# Reshaping a nanobody interface against protein ninG

The starting design was a 115-residue nanobody that lay across a largely helical surface of protein ninG, using its framework as well as all three complementarity-determining regions (CDRs).

Target sequence: MPKRKKSVRSLIKKLDKVFSEFTRKKGAIDGTEKCVTCGVRRPWKELQCGHFISRRHASVRFDSRNVAPQCARCNVFRYGEQYLFGKYVDDTYGVGTADALFEKSRESKKWSIPELEELIEHYNKLNNLDAMKTR

Starting nanobody: QVQLVESGGGLVQAGGSLRLSCAASGFTVSPVYMYWYRQAPGKEREWVAAISPGDGSTEYADSVKGRFTISRDNAKNTVYLQMNSLKPEDTAVYYCYVDYLRQYWGQGTQVTVSA

Folding the sequences together gives this model.
Amino acid sequence: MPKRKKSVRSLIKKLDKVFSEFTRKKGAIDGTEKCVTCGVRRPWKELQCGHFISRRHASVRFDSRNVAPQCARCNVFRYGEQYLFGKYVDDTYGVGTADALFEKSRESKKWSIPELEELIEHYNKLNNLDAMKTR
Amino acid sequence: QVQLVESGGGLVQAGGSLRLSCAASGFTVSPVYMYWYRQAPGKEREWVAAISPGDGSTEYADSVKGRFTISRDNAKNTVYLQMNSLKPEDTAVYYCYVDYLRQYWGQGTQVTVSA
Repeated sequence: MPKRKKSVRSLIKKLDKVFSEFTRKKGAIDGTEKCVTCGVRRPWKELQCGHFISRRHASVRFDSRNVAPQCARCNVFRYGEQYLFGKYVDDTYGVGTADALFEKSRESKKWSIPELEELIEHYNKLNNLDAMKTR
Repeated sequence: QVQLVESGGGLVQAGGSLRLSCAASGFTVSPVYMYWYRQAPGKEREWVAAISPGDGSTEYADSVKGRFTISRDNAKNTVYLQMNSLKPEDTAVYYCYVDYLRQYWGQGTQVTVSA
């Protein structure tokens, strides 16, 4: 955290980074993870943090049920594969989860500096645990 | 090690109330989203409620809005589900869930609502 300015925009970008790393890394086995929409297995560093509901929706941007590892083909060239992603969400967590994320996305959320700092510290800590480092 | 332990389930008549608890250990609940899900016999698991980190804003499935309240006690590292005006269709095993280092589900607590 040295040298970072305290603004909501800059903290959101920092949180994006650590949340993306966590999302792509937490399920990796021997350094690799699956794209949740097409199943291709890649080194987790080559995967992207795909969002079921777009990141522009602050209320779900950091909801862990809204994100998963995706390859660039699915996330960029196939526009996130939202239908398949929604099926993955409900299959993984339970019926109604995708609908809940959609409804939550319609609510506004103004992140405060203390909220963002708490989340950043949380994901930084998780990313630096020994169990996470060996992935 | 991460554990989620649900309690407070039981048999109750329609119109009654129950309070479920989810005691968490191995992580702190305040900076994470915490959730309740439920699964009725022969049905798929379904989302019930969520509580956000920070301000603690809450969200509910349409089927439980106005009747259920999720809350968090950070000092006790525990999440609650207050269930009022219970109906037979609320009969299910209720699970708390967190996405921490991995997806963690509690073992569940049975809620049975008799007509």

Residues are numbered sequentially along each chain, not by an antibody convention. Binder framework residues R45 and W47 made backbone hydrogen bonds with target V95, and binder Y37 hydrogen-bonded to target R65 and T97. The CDRs reached the target helix bearing E115, E118, L119, H122 and L126, while binder D55 and D99 formed salt bridges with target K109 and K26, respectively. Every structure described here, like every gain, loss or lack of change, is a computational estimate rather than a measurement. Each mutant was made from the best binder so far, the incumbent, and compared with it.

1. The first mutant combined Y to W at position 33 with Y to V at position 100, and was far inferior by the score. Binder Y33 had rested against target F62 and D63, and binder Y100 against target H122 and L126. The mutant could not be placed reliably, so its contacts were unknown. Either enlarging the first ring or removing the second may have spoiled the fit.

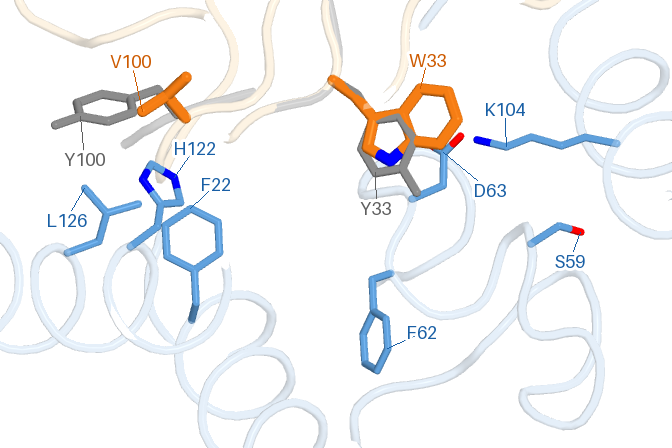
Y to W at position 33 and Y to V at position 100 are overlaid on the earlier pose, with old side chains gray, new ones orange and target residues, including F62, D63, H122 and L126, blue. In every panel, a dashed line is a polar contact in that particular model; a bond that most other predictions lack is treated as absent in the text.

2. S to A at position 52 and L to Y at position 101 gave a mutant inferior by the score. Binder S52 had only grazed target K104, and alanine found no steady partner. The tyrosine kept the leucine's contacts with target L126, L129 and M132, adding A131 and a backbone hydrogen bond to R135. Binder Y33 also gained a hydrogen bond to target K104. However, binder D99 lost its bond to target S64, and framework contacts with target Y93 and V95 lapsed, perhaps outweighing those gains.

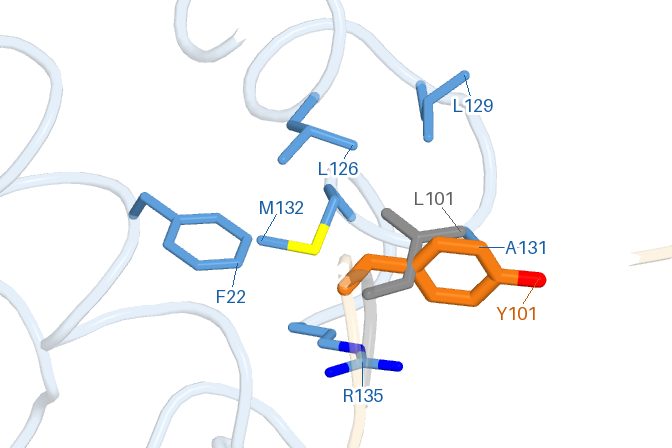
L to Y at position 101 is shown with target L126, L129, A131, M132 and R135.

3. Y to E at position 33, G to L at position 54 and E to Y at position 59 together proved superior by the score. Binder E33 gave up the old ring's contacts but formed a salt bridge with target K104, despite lying near the acidic D63. Where glycine had scarcely reached target E115, leucine lay against E115, E118 and L119. Binder Y59 kept contact with target K104 and replaced a like-charge approach to E107 with ring packing. Better charge pairing and fuller coverage of the helix probably helped, though no mutation was isolated. All three were carried forward in the new incumbent.

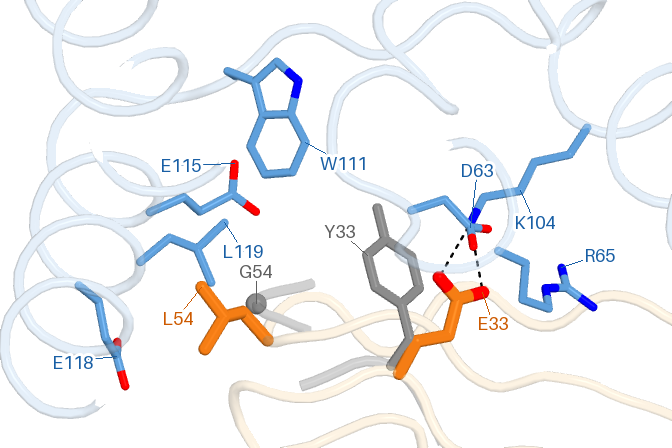
Y to E at position 33 and G to L at position 54 appear with target D63, K104, E115, E118 and L119.

4. With P to G at position 31, E to K at position 33 and Y to E at position 100, the design was far inferior by the score. No dependable pose emerged. Binder P31 had touched target H122, and binder Y100 had covered target L126. Glycine may have loosened CDR1, lysine may have repelled target K104, and glutamate was probably a poor neighbor for a nonpolar leucine.

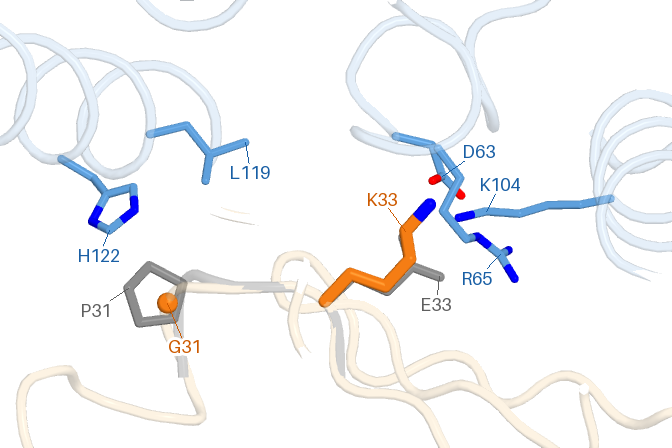
E to K at position 33 and P to G at position 31 are laid onto the earlier pose near target D63, K104 and H122.

5. Pairing D to E at position 99 with Q to H at position 103 was inferior by the score. The longer acid retained the salt bridge to target K26 and the incumbent's hydrogen bond to target Y93, while its packing moved from S64 to K26 and Y93. Histidine settled against target Y93, which glutamine had merely brushed. Binder L101 lost a backbone hydrogen bond to target R135, but the contacts offered no clear explanation.

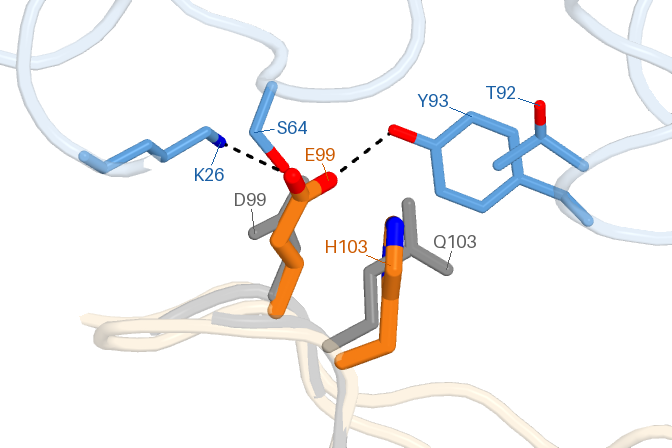
D to E at position 99 and Q to H at position 103 are shown with target K26, S64, T92 and Y93.

6. The mutant carrying T to A at position 28, L to I at position 54 and Y to E at position 59 was inferior by the score. Position 28 had no steady contact before or after, and isoleucine met the same helix residues as leucine. Binder E59 again brought negative charge close to target E107, and binder L101 lost contact with target L126. Either the added acid or the different branching of isoleucine could have contributed.

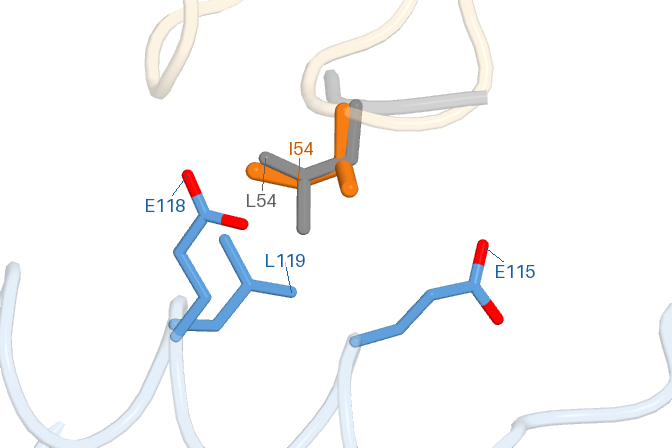
L to I at position 54 appears beside target E115, E118 and L119.

7. S to Y at position 52 and P to F at position 53 left the design inferior by the score. Unlike the serine, binder Y52 hydrogen-bonded to target D63, R65 and K104. Binder F53 lost the proline's marginal contact with target L119, and binder Y35 lost a hydrogen bond to target R65. The new tyrosine may have competed with Y35 for that polar patch, so its bonds were not necessarily a net gain.

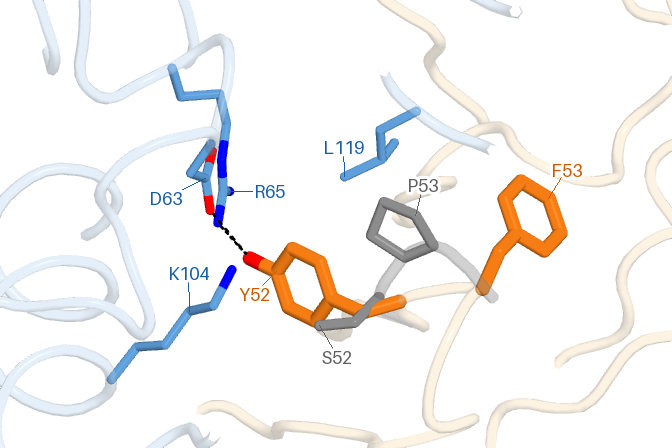
S to Y at position 52 and P to F at position 53 are drawn with target D63, R65, K104 and L119.

8. P to R at position 31, together with L to M at position 54, was inferior by the score. Arginine exchanged the proline's contact with target H122 for a salt bridge to E118, while methionine kept the leucine's partners. Binder E46 lost touch with target V95. Both new side chains were more flexible, and the cost of ordering them may have exceeded the value of the bridge.

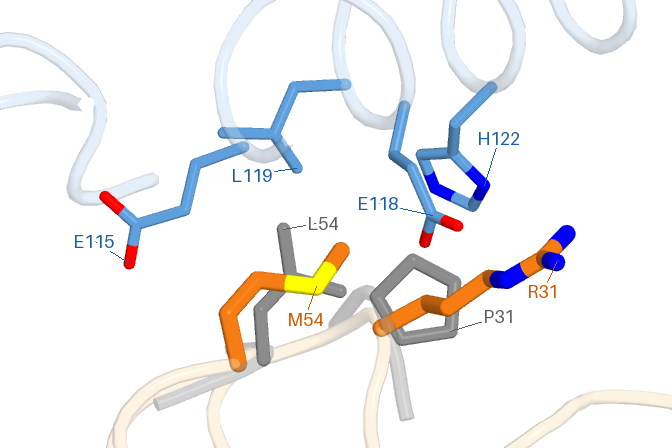
L to M at position 54 and P to R at position 31 are shown with target E115, E118, L119 and H122.

9. Y to V at position 35, Y to K at position 97 and Y to F at position 100 produced a mutant far inferior by the score. Binder Y35 had hydrogen-bonded to target D63 and R65, while the other two tyrosines had lain against target Y93 and L126. With no trustworthy placement, the cause remained uncertain, although losing the rings at 35 and 97 was chemically more drastic than losing a hydroxyl at 100.

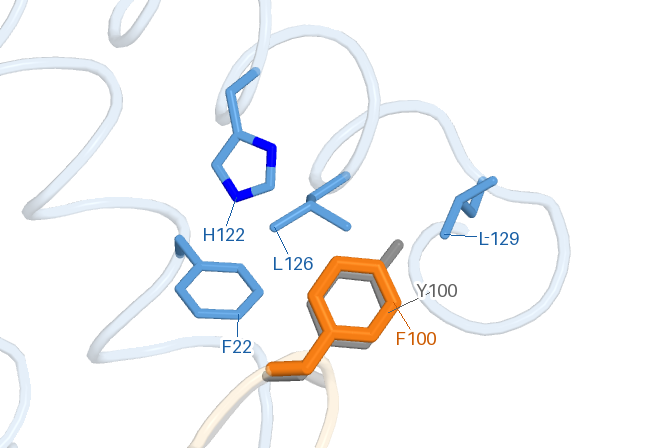
Y to F at position 100 appears with target F22, H122, L126 and L129.

10. Combining E to K at position 33, D to Y at position 99 and Q to G at position 103 was far inferior by the score. The mutant had no reliable pose. Binder Q103 had made little contact, but the two acids had paired with target K104 and K26. Removing the partners of both lysines was a plausible cause.

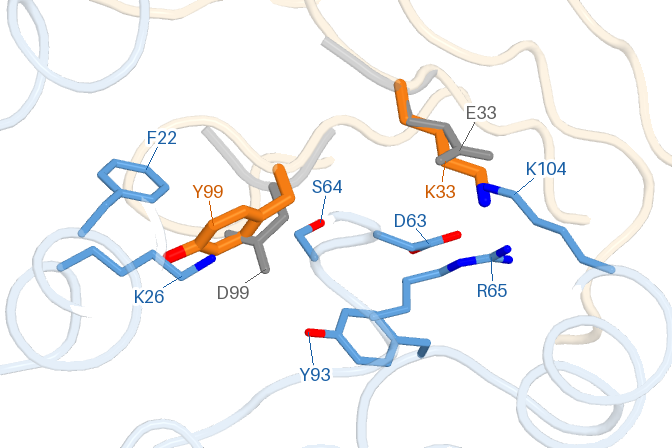
D to Y at position 99 and E to K at position 33 are overlaid on the earlier pose with target K26, D63, Y93 and K104.

11. After Y to F at position 35 and D to G at position 55, the design was far inferior by the score. Phenylalanine still leaned on target R65 but, lacking a hydroxyl, lost the hydrogen bonds to D63 and R65. Glycine abolished the salt bridge to target K109, and neighboring binder L54 came away from target E118 and L119. This suggested that D55 helped hold CDR2 against the helix, although the two mutations were not separated.

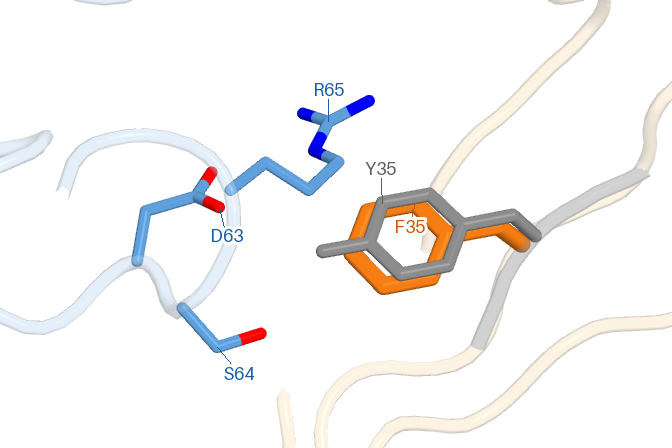
Y to F at position 35 is drawn beside target D63, S64 and R65.

12. E to Y at position 33, L to I at position 54 and Y to E at position 59 made the design far inferior by the score. Binder Y33 touched target D63 and offered K104 a hydrogen bond in place of a salt bridge. Isoleucine kept the helix contacts, and binder E59 bridged to target R65 and K104 while approaching the acidic D63. Mutant 6 shared the last two mutations and suffered less, which pointed to a preference for glutamate at 33, though it also differed at position 28.

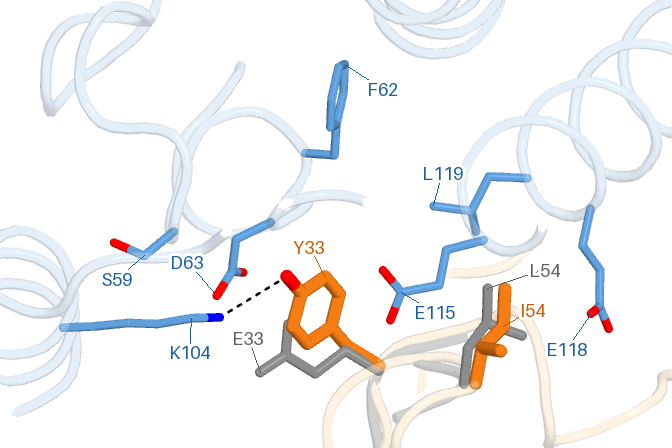
E to Y at position 33 and L to I at position 54 are shown with target D63, K104, E115, E118 and L119.

13. P to L at position 53 and D to E at position 99 yielded a mutant far superior by the score. Binder L53 had no steady target contact, whereas proline had skimmed target L119. Binder E99 kept the salt bridge to target K26 and the contact with S64, but not the hydrogen bond to Y93. The new contacts lay largely in CDR1: binder T28 reached target L129, and binder V29 met target K125 and L126, even as binder Y35 lost its hydrogen bonds. The mutations may therefore have acted indirectly, by reseating the loops. Since E99 had also appeared in the inferior mutant 5, its effect could not be judged apart from its companions. Both mutations passed into the new incumbent.

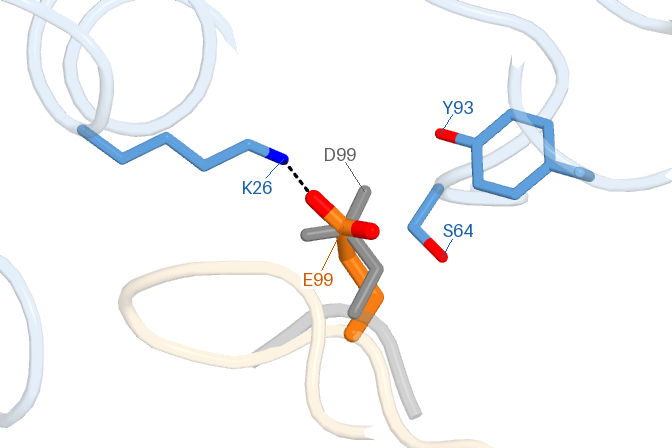
D to E at position 99 appears with target K26, S64 and Y93.

14. The mutant with L to K at position 54 and Y to Q at position 97 was far inferior by the score. In the incumbent, binder L54 nestled among target W111, E115, E118 and L119, and binder Y97 lay on target Y93. Neither replacement held a steady contact, the pose shifted, and binder W105 also left target Y93. Despite the nearby glutamates, a positive charge at 54 apparently did not make up for the lost nonpolar packing.

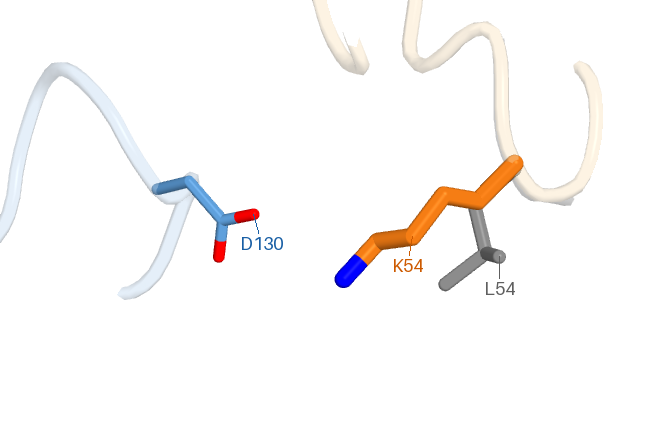
L to K at position 54 is shown with target D130, with the earlier binder laid onto the mutant's pose.

15. L to Y at position 54, Y to E at position 59 and L to M at position 101 were jointly far inferior by the score. Besides altering the leucine on the helix, they removed binder Y59, by now hydrogen-bonded to target E107, and binder L101, which had sat among target F22, L129 and M132. The mutant's placement was too uncertain to show which change mattered.

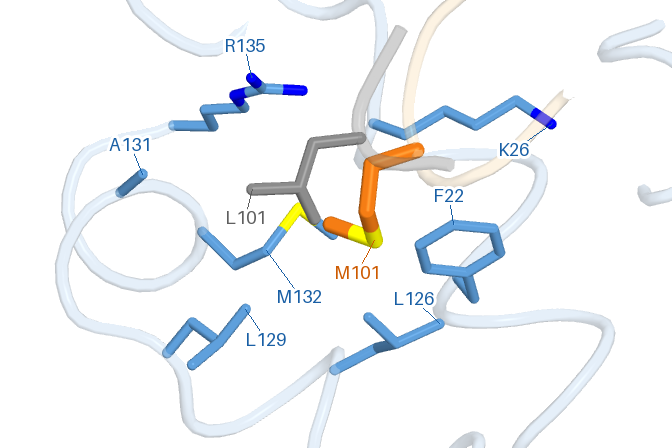
L to M at position 101 is overlaid on the earlier pose among target F22, L129, M132 and R135.

16. Y to I at position 35, Y to F at position 100 and L to I at position 101 gave a design inferior by the score. Binder I35 still touched target R65, and binder F100 kept target L126 while adding H122. Binder I101 retained target L129 and M132 but lost F22 and the backbone hydrogen bond to R135, suggesting that leucine's shape fitted better. The loss of the bond between binder Y37 and target R65 may also have counted.

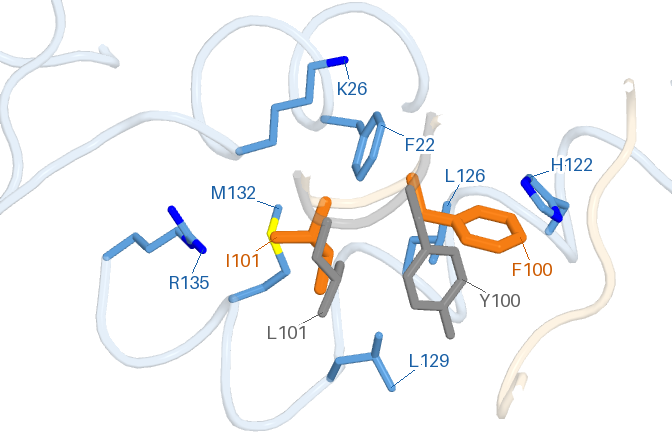
L to I at position 101 and Y to F at position 100 are drawn with target F22, H122, L126, L129 and M132.

17. With P to R at position 31, L to Y at position 54 and Y to E at position 97, the mutant was far inferior by the score. Target E118 gained a salt bridge from binder R31 and a hydrogen bond from binder Y54, while binder E97 paired with target R65. In exchange, position 54 lost target W111, position 97 lost target Y93, and CDR1 gave up contacts with target K125, L126 and L129. The new polar pairs seemed a poor trade for that packing.

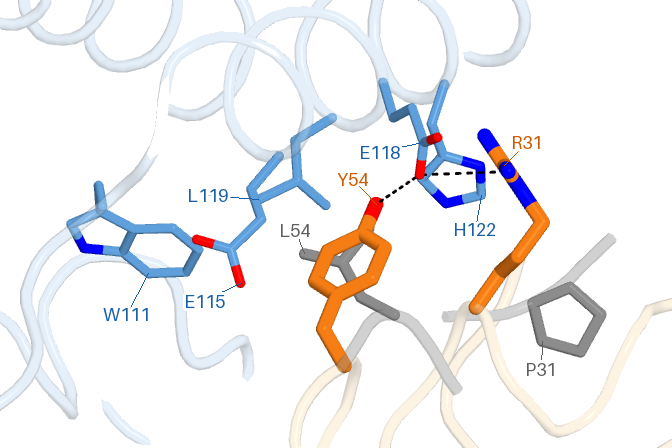
L to Y at position 54 and P to R at position 31 appear with target W111, E115, E118, L119 and H122.

18. Y to E at position 35 plus Y to F at position 100 proved far inferior by the score. The tyrosines had rested on target R65 and L126, respectively, and the mutant could not be positioned with confidence. Because mutant 16 had kept a pose with F100, suspicion fell on binder E35, which may have crowded negative charge near target D63 and binder E33.

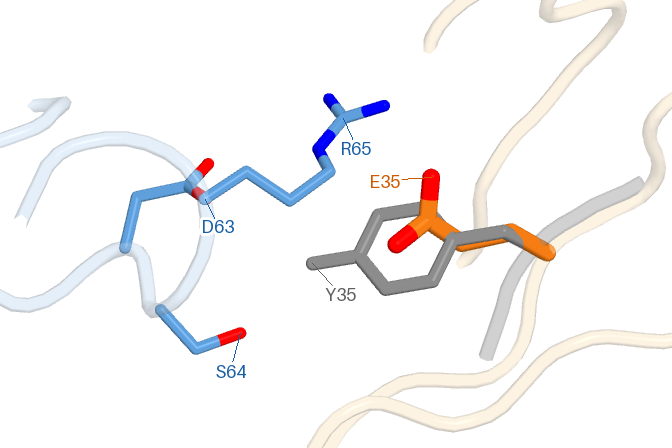
Y to E at position 35 is laid onto the earlier pose beside target D63, S64 and R65.

The best design overall was mutant 13, far superior to the start by the score and with a confidently predicted interface. It carried E33, L53, L54, Y59 and E99.

Final nanobody: QVQLVESGGGLVQAGGSLRLSCAASGFTVSPVEMYWYRQAPGKEREWVAAISLLDGSTYYADSVKGRFTISRDNAKNTVYLQMNSLKPEDTAVYYCYVEYLRQYWGQGTQVTVSA

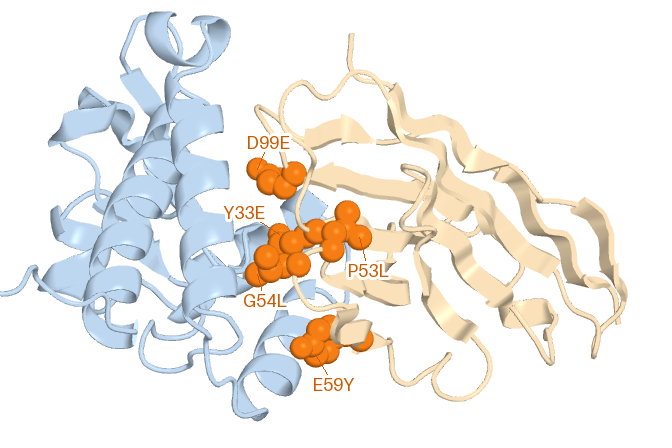
The final complex shows the target in pale blue and the binder in pale orange, with side chains that differ from the start as orange spheres.

Against ninG, the predictions favored a broad interface built on binder Y37, R45 and W47 around target V95, with the aromatic binder residues Y97 and W105 on target Y93. They favored acids at binder positions 55 and 99, facing target K109 and K26, and glutamate at 33, which first paired with target K104 and finally hydrogen-bonded to S64. Leucine suited position 54, near target W111 and L119, and position 101, among target F22, L129 and M132. Tyrosines at binder positions 35, 59 and 100 covered target R65, E107 and L126, while L53 with E99 accompanied closer packing of CDR1 along the helix. The predictions disfavored combinations that put lysine at 33, put charge at 35 or 97, returned glutamate to 59, removed the acids at 55 or 99, or replaced the leucines at 54 or 101, even when new hydrogen bonds or salt bridges appeared. Since every mutant carried several mutations, these single-position preferences remain inferences.